# Designing an antibody Fv against excinuclease ABC subunit C

Target, from bacterial excinuclease ABC subunit C: MKNVHQYYVYILASKIRGTLYIGMTNDLQRRVYEHKMGITKGFTSKYGVNKLIYFETFKDVNEAIEREKRLKKWNRAWKIELFEKNNPSWQDLAKDWYDDILTD

Starting Fv, numbered sequentially along each chain: VH: EVQLVESGGGLVQPGGSLRLSCAASGFTLDDYNMHWVRQAPGKGLEWVAYIYPYTDITSYADSVKGRFTISADTSKNTAYLQMNSLRAEDTAVYYCARAMPSKSSNPLVNLPQPFAYWGQGTLVTVSS VL: DIQMTQSPSSLSASVGDRVTITCRASQSFIPFVAWYQQKPGKAPKLLIYSAKKLQSGVPSRFSGSRSGTDFTLTISSLQPEDFATYYCQQNFSLPLTFGQGTKVEIK

Predicted complex (target, then binder):
Amino acid sequence: MKNVHQYYVYILASKIRGTLYIGMTNDLQRRVYEHKMGITKGFTSKYGVNKLIYFETFKDVNEAIEREKRLKKWNRAWKIELFEKNNPSWQDLAKDWYDDILTD
Amino acid sequence: EVQLVESGGGLVQPGGSLRLSCAASGFTLDDYNMHWVRQAPGKGLEWVAYIYPYTDITSYADSVKGRFTISADTSKNTAYLQMNSLRAEDTAVYYCARAMPSKSSNPLVNLPQPFAYWGQGTLVTVSS
Amino acid sequence: DIQMTQSPSSLSASVGDRVTITCRASQSFIPFVAWYQQKPGKAPKLLIYSAKKLQSGVPSRFSGSRSGTDFTLTISSLQPEDFATYYCQQNFSLPLTFGQGTKVEIK
């Protein structure tokens, strides 16, 4: 029997109608935590892009890689159309994942 | 009332196989991460494996990878640990444990949680 | 892998004593550490989760704290039923890992 992994292609936002970031991971909880704590150096920490507004799941890492590449090439309007179908208010899907530990 | 009952432990020779069962009641198995944790006599706790039956995600400790297989039969509300190529160092009490509920409202998200419910354990002895 | 280094390995204390057990994570920014109590011949029992949240039904003399990579379990006034072995666990990143355990014995 095999290890069964899951991969995620995700979209972060700084705020409603704010800056977007697209990433991929095999550990969504840890990766989103790293973005929220600012320990992932670069774009998302610099601009506060840390609210999880969308993700897709994959069992095949190559499909996740291809999806991430495709989404990164999309214009902003297409990205927004994609996630606003089920998240029109840009709610942080991870708002309750970390209890109160993020506040201090 | 949540209950977990392990069974299938016993004495087995090195290189042998054994299947452990974890019968669950008081909850639907496929909604929770289910774990196996072992404890060698006089030693500490060691995480072995988990399954999230809703998505069939599994993970194993390096010490058992390739030899042990975790599975779930949701129709019987039972998780299993198939142990092959057993070694003396696999001798331990094996506990099954259920995680606390996930903090995600999306069942496709697998969030690790601490182990709120434990069975009483079943002893596996690997000896010639 | 995240290693959880627990200290001391054992301690002796009297009823009424304040007992402190420390667990150090090998990496920073670990939000989720749990503490378990285990009595001989019994399964572990969850005491503390998310570093400092008390599990339902656990007496308030148990508390948890976090400072950087150090996680602490404190028993404010040790009771006779608290003589047991205590384990920390990080449950944030796979593989999940436990500390080595701390045996609390009556003096």

None of these binders has been made or assayed, so every structure and binding effect here is a prediction.

## Step 1: VH T58I + VL N91Y + VL F92W

Here is what VH T58I + VL N91Y + VL F92W does to this binder: it raises predicted affinity. VL W92 keeps the phenylalanine's contacts with target Q29, R30 and Y33, and its larger ring also reaches Y98. In CDR-H2, VH I58 gives up the threonine's side-chain hydrogen bonds to the backbone of target K2 and V4, but keeps the main-chain bond to V4 and now rests against that residue. VH Y60 and T69 gain hydrogen bonds to the target M1 backbone. VL 91 has no lasting contact before or after.

Added nonpolar contact may explain the gain, though the substitutions share the credit. This variant becomes the parent.

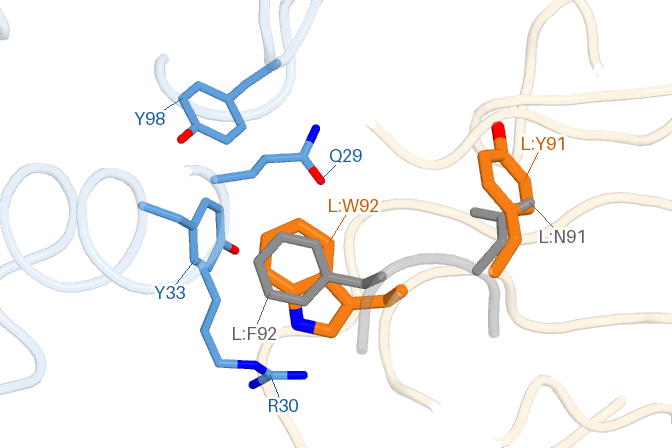
VL F92W and N91Y with target Q29, R30, Y33 and Y98, showing old side chains in gray, new ones in orange and target residues in blue. Dashes in these pictures mark polar contacts in a single prediction; the text follows the consensus of the predictions, so the two can differ.

## Step 2: VH L108Y + VH V109R

With VH L108Y + VH V109R in CDR-H3, the modelled interaction is undermined. VH Y108 hydrogen-bonds to target Y8 and lies against Y8, Q29 and W97, replacing the leucine's backbone bond to Q6 and contact with T57. VH V109 sits against target F55 and W97, whereas arginine finds no steady partner. VH S104 and N106 also lose their contacts with those rings, and VL F32 loses target I101.

New contacts from VH P112 to target Q29 and VL R66 to I101 do not compensate. A long, charged side chain probably fits this aromatic patch less well than valine. The parent stays.

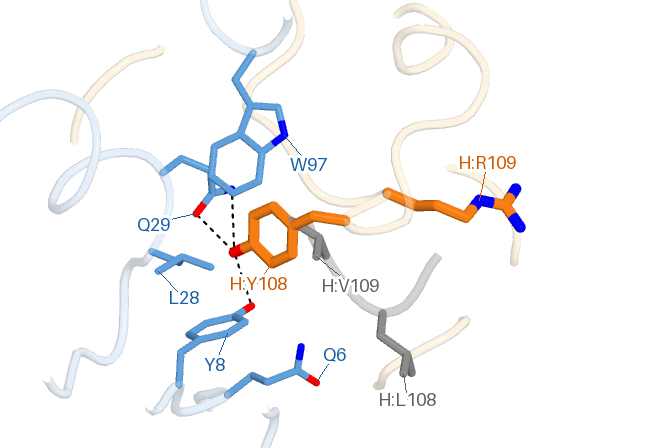
VH L108Y and V109R with target Q6, Y8, L28, Q29 and W97, the old binder laid onto the new pose.

## Step 3: VH K103M + VH N106M + VL P31F

The VH K103M + VH N106M + VL P31F variant is predicted to be a far worse binder than the parent. No reliable pose emerges, so only the old contacts offer clues. VH K103 forms a salt bridge with target D99, which methionine cannot do. VH N106 touches target F55, and VL P31 fits against Y33 and I101, where phenylalanine would add bulk and remove proline's restraint on CDR-L1. Any of these could contribute, and none is kept.

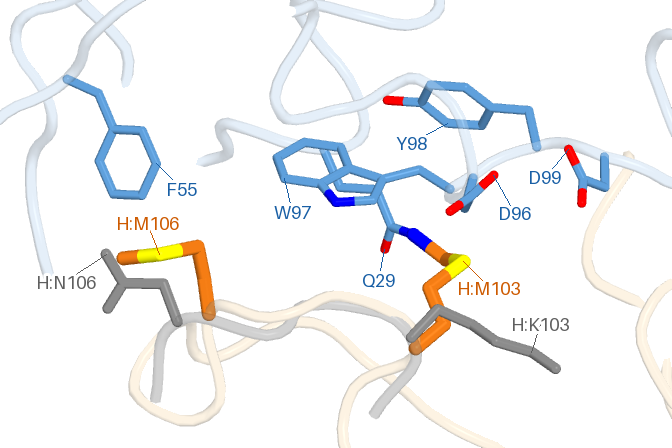
VH K103M and N106M with target Q29, F55, D96, W97, Y98 and D99.

## Step 4: VH P112N + VH P114A + VL F32Y

In the prediction, VH P112N + VH P114A + VL F32Y performs better than the parent. VL F32 lies against target Y98 and I101; tyrosine keeps the I101 contact and adds a hydroxyl that bonds to the W97 backbone. VH P112 only grazes target Q29, while N112 hydrogen-bonds to it through the main chain, plausibly because replacing proline frees a backbone NH. VH 114 stays clear of the target.

Elsewhere, VH D56 gains a backbone bond to target K59, and VH Y60 loses its bond to M1. The new polar contacts are a reasonable explanation, and the whole set passes into the parent.

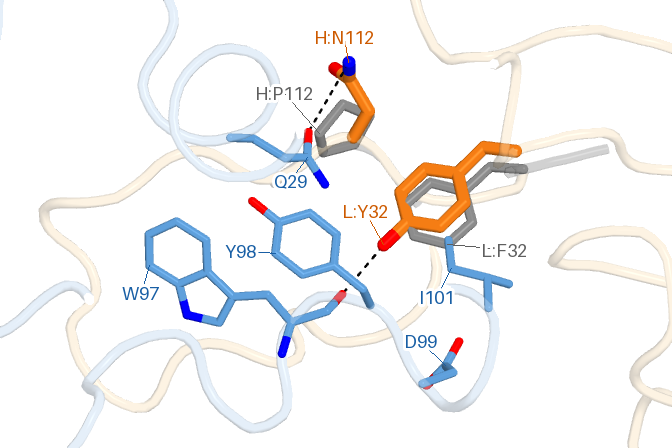
VL F32Y and VH P112N with target Q29, W97, Y98, D99 and I101.

## Step 5: VH V109T + VL P31L

For VH V109T + VL P31L, the computed verdict on binding is strongly unfavorable. The variant cannot be placed on the target with confidence. Threonine is about the size of valine but would bring a hydroxyl to target F55 and W97. Leucine is nonpolar, yet lacks the compact ring that VL P31 presents to target Y33 and I101. Polarity at one site or shape at the other could be responsible. The parent is unchanged.

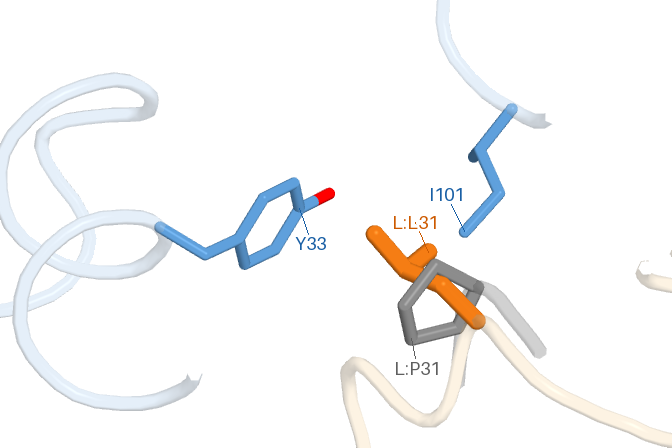
VL P31L with target Y33 and I101.

## Step 6: VH S59D + VL Y32I

VH S59D + VL Y32I sharply lowers predicted affinity. There is no dependable model of the complex. Isoleucine cannot reproduce the hydrogen bond from VL Y32 to the target W97 backbone, or present a flat ring to I101. VH S59 only brushes target N3, so aspartate removes little but introduces a charge. Losing tyrosine is the more obvious suspect, although it is not isolated. Both substitutions are dropped.

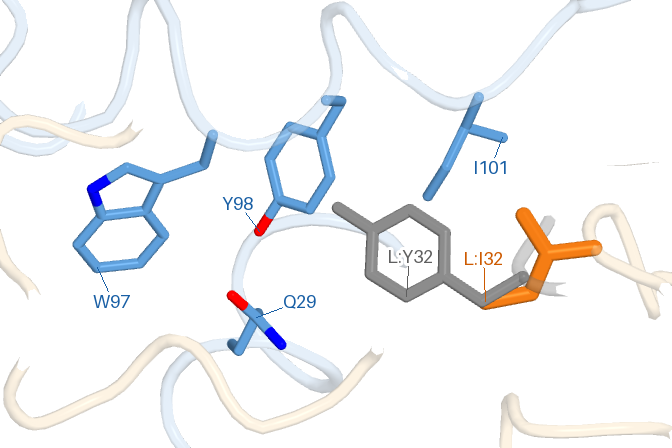
VL Y32I with target Q29, W97, Y98 and I101.

## Step 7: VL P31I + VL Y32T + VL S50R

Under VL P31I + VL Y32T + VL S50R, the modelled interaction is severely undermined. VL I31 retains contact with target Y33 and I101 and adds Y98. VL T32, however, loses the bond to the target W97 backbone and only skims Q29 and I101. In CDR-L2, VL R50 trades serine's hydrogen bond to target D99 for glancing contacts with D96, W97, D99 and I101. VH S104 also leaves target W97.

Arginine might seem a natural partner for this acidic stretch, but it forms no salt bridge. The lost hydrogen bonds likely outweigh the extra nonpolar contact, and the parent stands.

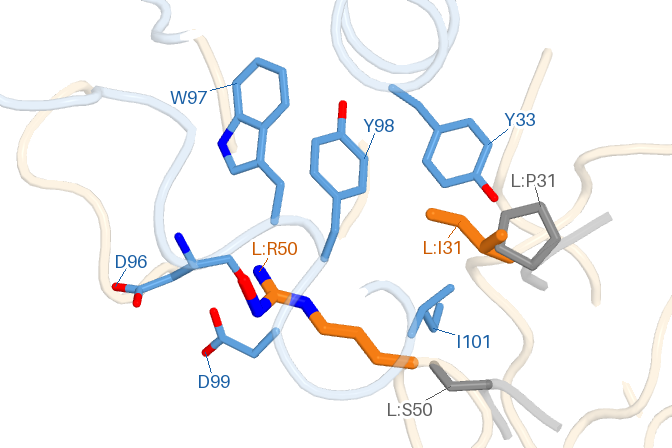
VL P31I and S50R with target Y33, D96, W97, Y98, D99 and I101.

## Step 8: VL F29V + VL Y32H

The VL F29V + VL Y32H variant is expected to bind far worse than the parent. Its position on the target is unresolved. Valine shortens the side chain with which VL F29 meets target I39. Histidine is aromatic and can hydrogen-bond, but may be too short to reach the target W97 backbone as VL Y32 does. Every replacement of this tyrosine so far accompanies a large predicted loss, though always alongside other substitutions. The parent is retained.

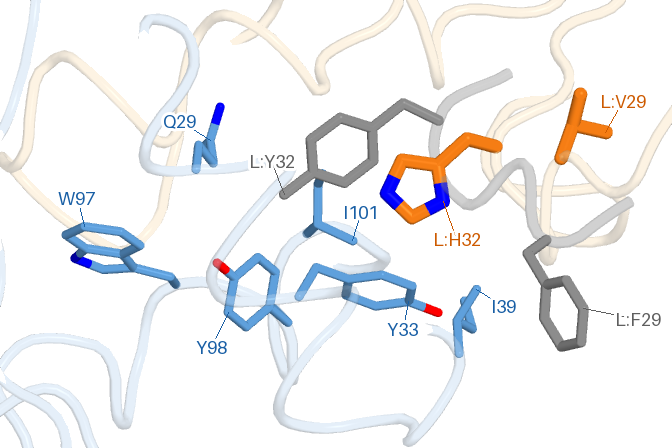
VL Y32H and F29V with target Q29, Y33, I39, W97, Y98 and I101.

## Step 9: VH S104A + VH L108F + VL Y49D

VH S104A + VH L108F + VL Y49D is predicted to perform far worse than the parent. The prediction settles on no trustworthy pose. In the parent, VH S104 touches target W97, and VH L108 bonds to Q6 through its backbone. Phenylalanine could in principle keep that bond, but its bulk may displace the loop, as tyrosine may in step 2. VL Y49, in the framework, has no steady target contact, though aspartate there could disturb the Fv or repel the target's acidic tail. None is carried forward.

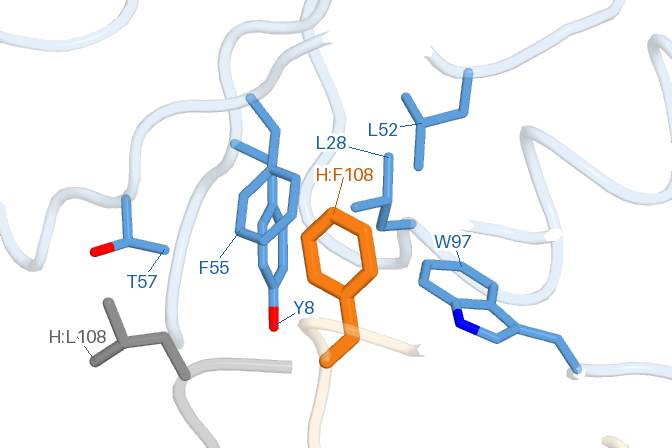
VH L108F with target Y8, L28, F55, T57, W97 and L52, the variant laid onto the earlier design's pose.

## Step 10: VH D56Y + VH S104L + VH V109N

The computed effect of VH D56Y + VH S104L + VH V109N on binding is strongly unfavorable. No convincing complex is obtained. VH D56 contributes a backbone bond to target K59, leucine enlarges VH 104 beside target W97, and asparagine puts an amide where VH V109 meets F55 and W97. Arginine, threonine and asparagine at VH 109 all appear in losing variants, which suggests, without proving, a need for a nonpolar side chain. The parent remains.

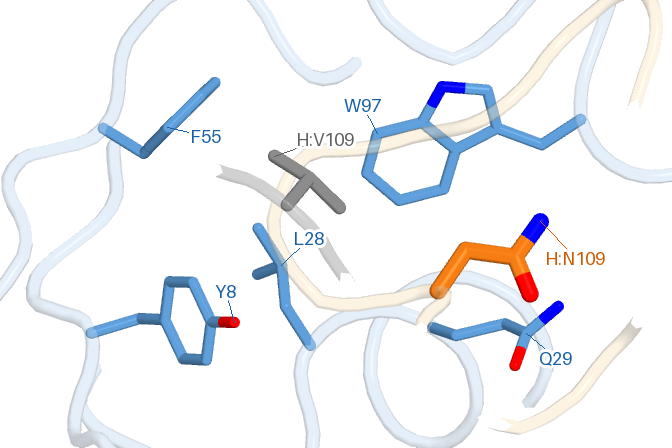
VH V109N with target Y8, L28, Q29, F55 and W97, the variant laid onto the earlier design's pose.

## Step 11: VH T55V + VH I58T + VL F29N

VH T55V + VH I58T + VL F29N leaves predicted affinity about the same. VH V55 retains the contact with target Q6 and the backbone bond to K59. VH T58 keeps the main-chain bond to target V4 and exchanges nonpolar contact for a side-chain bond to its backbone. VL N29 still touches target I39, while VH D56 loses its bond to K59.

These positions appear tolerant, unless opposing effects cancel. The return to threonine also cautions against crediting step 1 to VH I58. The parent is kept.

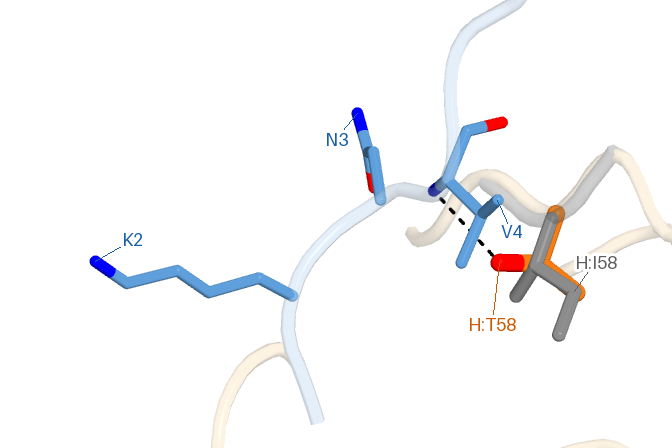
VH I58T with target K2, N3 and V4.

## Step 12: VH I58M + VH N106Q + VL F29Y

With VH I58M + VH N106Q + VL F29Y, the interaction is predicted to weaken. Each new residue keeps its predecessor's partner: target V4 for VH M58, F55 for VH Q106 and I39 for VL Y29. VH D56 loses its bond to target K59, but that also happens in step 11 without evident cost. There are even new contacts, from VH S59 to target N3, VH L108 to T57 and the VL W92 backbone to R30. The contacts do not explain the decline, and the variant is set aside.

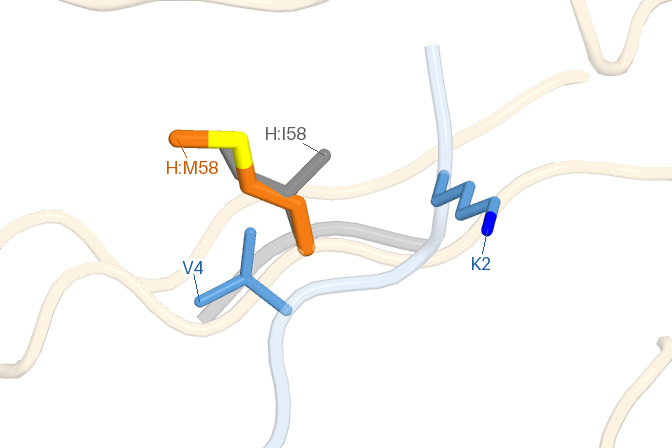
VH I58M with target K2 and V4.

## Step 13: VH D30S + VH N33Q

The VH D30S + VH N33Q variant is a better predicted binder than the parent. Neither CDR-H1 position steadily touches the target before or after. The visible change is in CDR-H3, where VH N110 gains a backbone hydrogen bond to target Y8. An indirect adjustment of that loop is possible, as is a benefit from removing negative charge, but the contacts establish neither. Both substitutions join the parent.

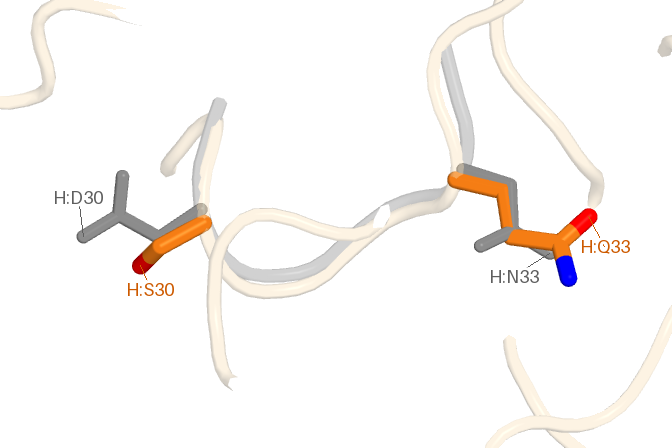
VH D30S and N33Q, with no target residue close enough to be drawn.

## Step 14: VH P53A + VH S59Y + VH F115L

Against the target, VH P53A + VH S59Y + VH F115L is computed to outperform the parent. Where VH S59 scarcely reaches target N3, tyrosine lies against N3 and H5 and hydrogen-bonds to H5. VH T55 gains a bond to target Q6, and the VL W92 backbone gains one to R30. VH 53 and 115 have no steady target contact in either form.

Tyrosine's reach and polar tip seem well matched to the target's N-terminal segment, although indirect help from the other substitutions is possible. This variant is the new parent.

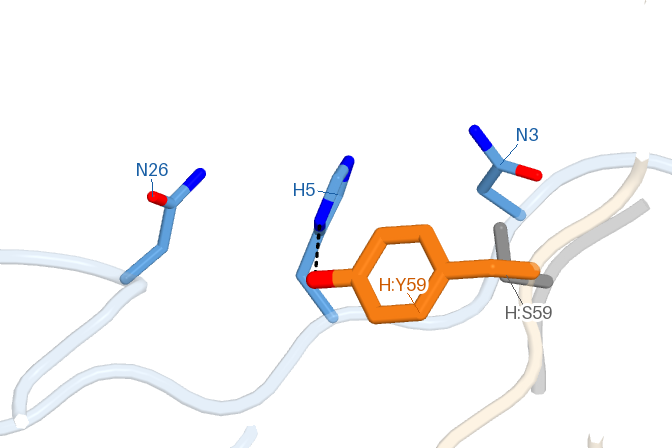
VH S59Y with target N3, H5 and N26.

## Step 15: VH Y59R + VL P31V + VL S50T

For VH Y59R + VL P31V + VL S50T, the predicted effect on binding is unfavorable. VH R59 still lies against target N3 and H5 but loses the hydrogen bond. VL V31 keeps target I101 and loses Y33, while VL T50 preserves the bond to D99. The bonds from VH T55 to target Q6 and VL W92 to R30 disappear. VL K53 gains a salt bridge with target D99, apparently too little to offset these losses. The parent stays.

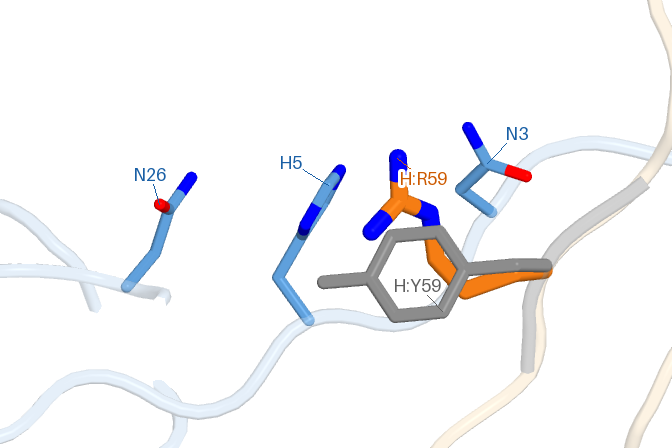
VH Y59R with target N3, H5 and N26.

## The resulting design

The best design is the step 14 variant, which has a confidently modelled interface and is predicted to bind far better than the start. It carries VH D30S + N33Q + P53A + T58I + S59Y + P112N + P114A + F115L and VL F32Y + N91Y + F92W.

Final sequence: VH: EVQLVESGGGLVQPGGSLRLSCAASGFTLSDYQMHWVRQAPGKGLEWVAYIYAYTDIIYYADSVKGRFTISADTSKNTAYLQMNSLRAEDTAVYYCARAMPSKSSNPLVNLNQALAYWGQGTLVTVSS VL: DIQMTQSPSSLSASVGDRVTITCRASQSFIPYVAWYQQKPGKAPKLLIYSAKKLQSGVPSRFSGSRSGTDFTLTISSLQPEDFATYYCQQYWSLPLTFGQGTKVEIK

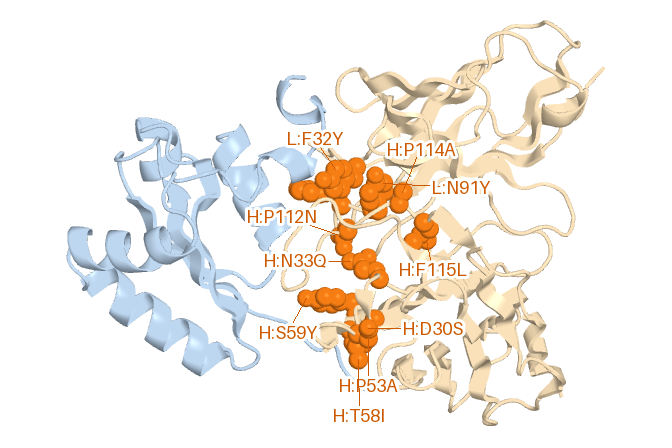
The whole final complex, with the target in pale blue, the binder in pale orange and side chains that differ from the start as orange spheres.

## What the target wants from a binder

Since substitutions always come in groups, these preferences are inferences. Along target M1 to Q6, the predictions favor main-chain pairing from VH 58, with isoleucine or threonine there, and tyrosine at VH 59 to reach H5.

Around target F55 and W97, they favor compact, nonpolar VH V109, supported by S104, N106 and L111. The backbones of VH L108, N110 and N112 bond to target Q6, Y8 and Q29, so the shape of CDR-H3 probably matters as much as its side chains.

On the light chain, they favor VL W92 against target Q29, R30, Y33 and Y98, VL P31 against Y33 and I101, and VL Y32 bonding to the W97 backbone. The target's acidic tail is met by VH K103 and VL S50 at D99, VL K53 at D100 and VL K52 at D104.

The predictions argue against polar residues at VH 109, aromatic rings at VH 108, arginine at VL 50, and replacing VL P31 or Y32. VH 55 and VL 29 appear to allow some variation, and positions outside the contact surface, such as VH 30 and 33, can also improve predicted binding.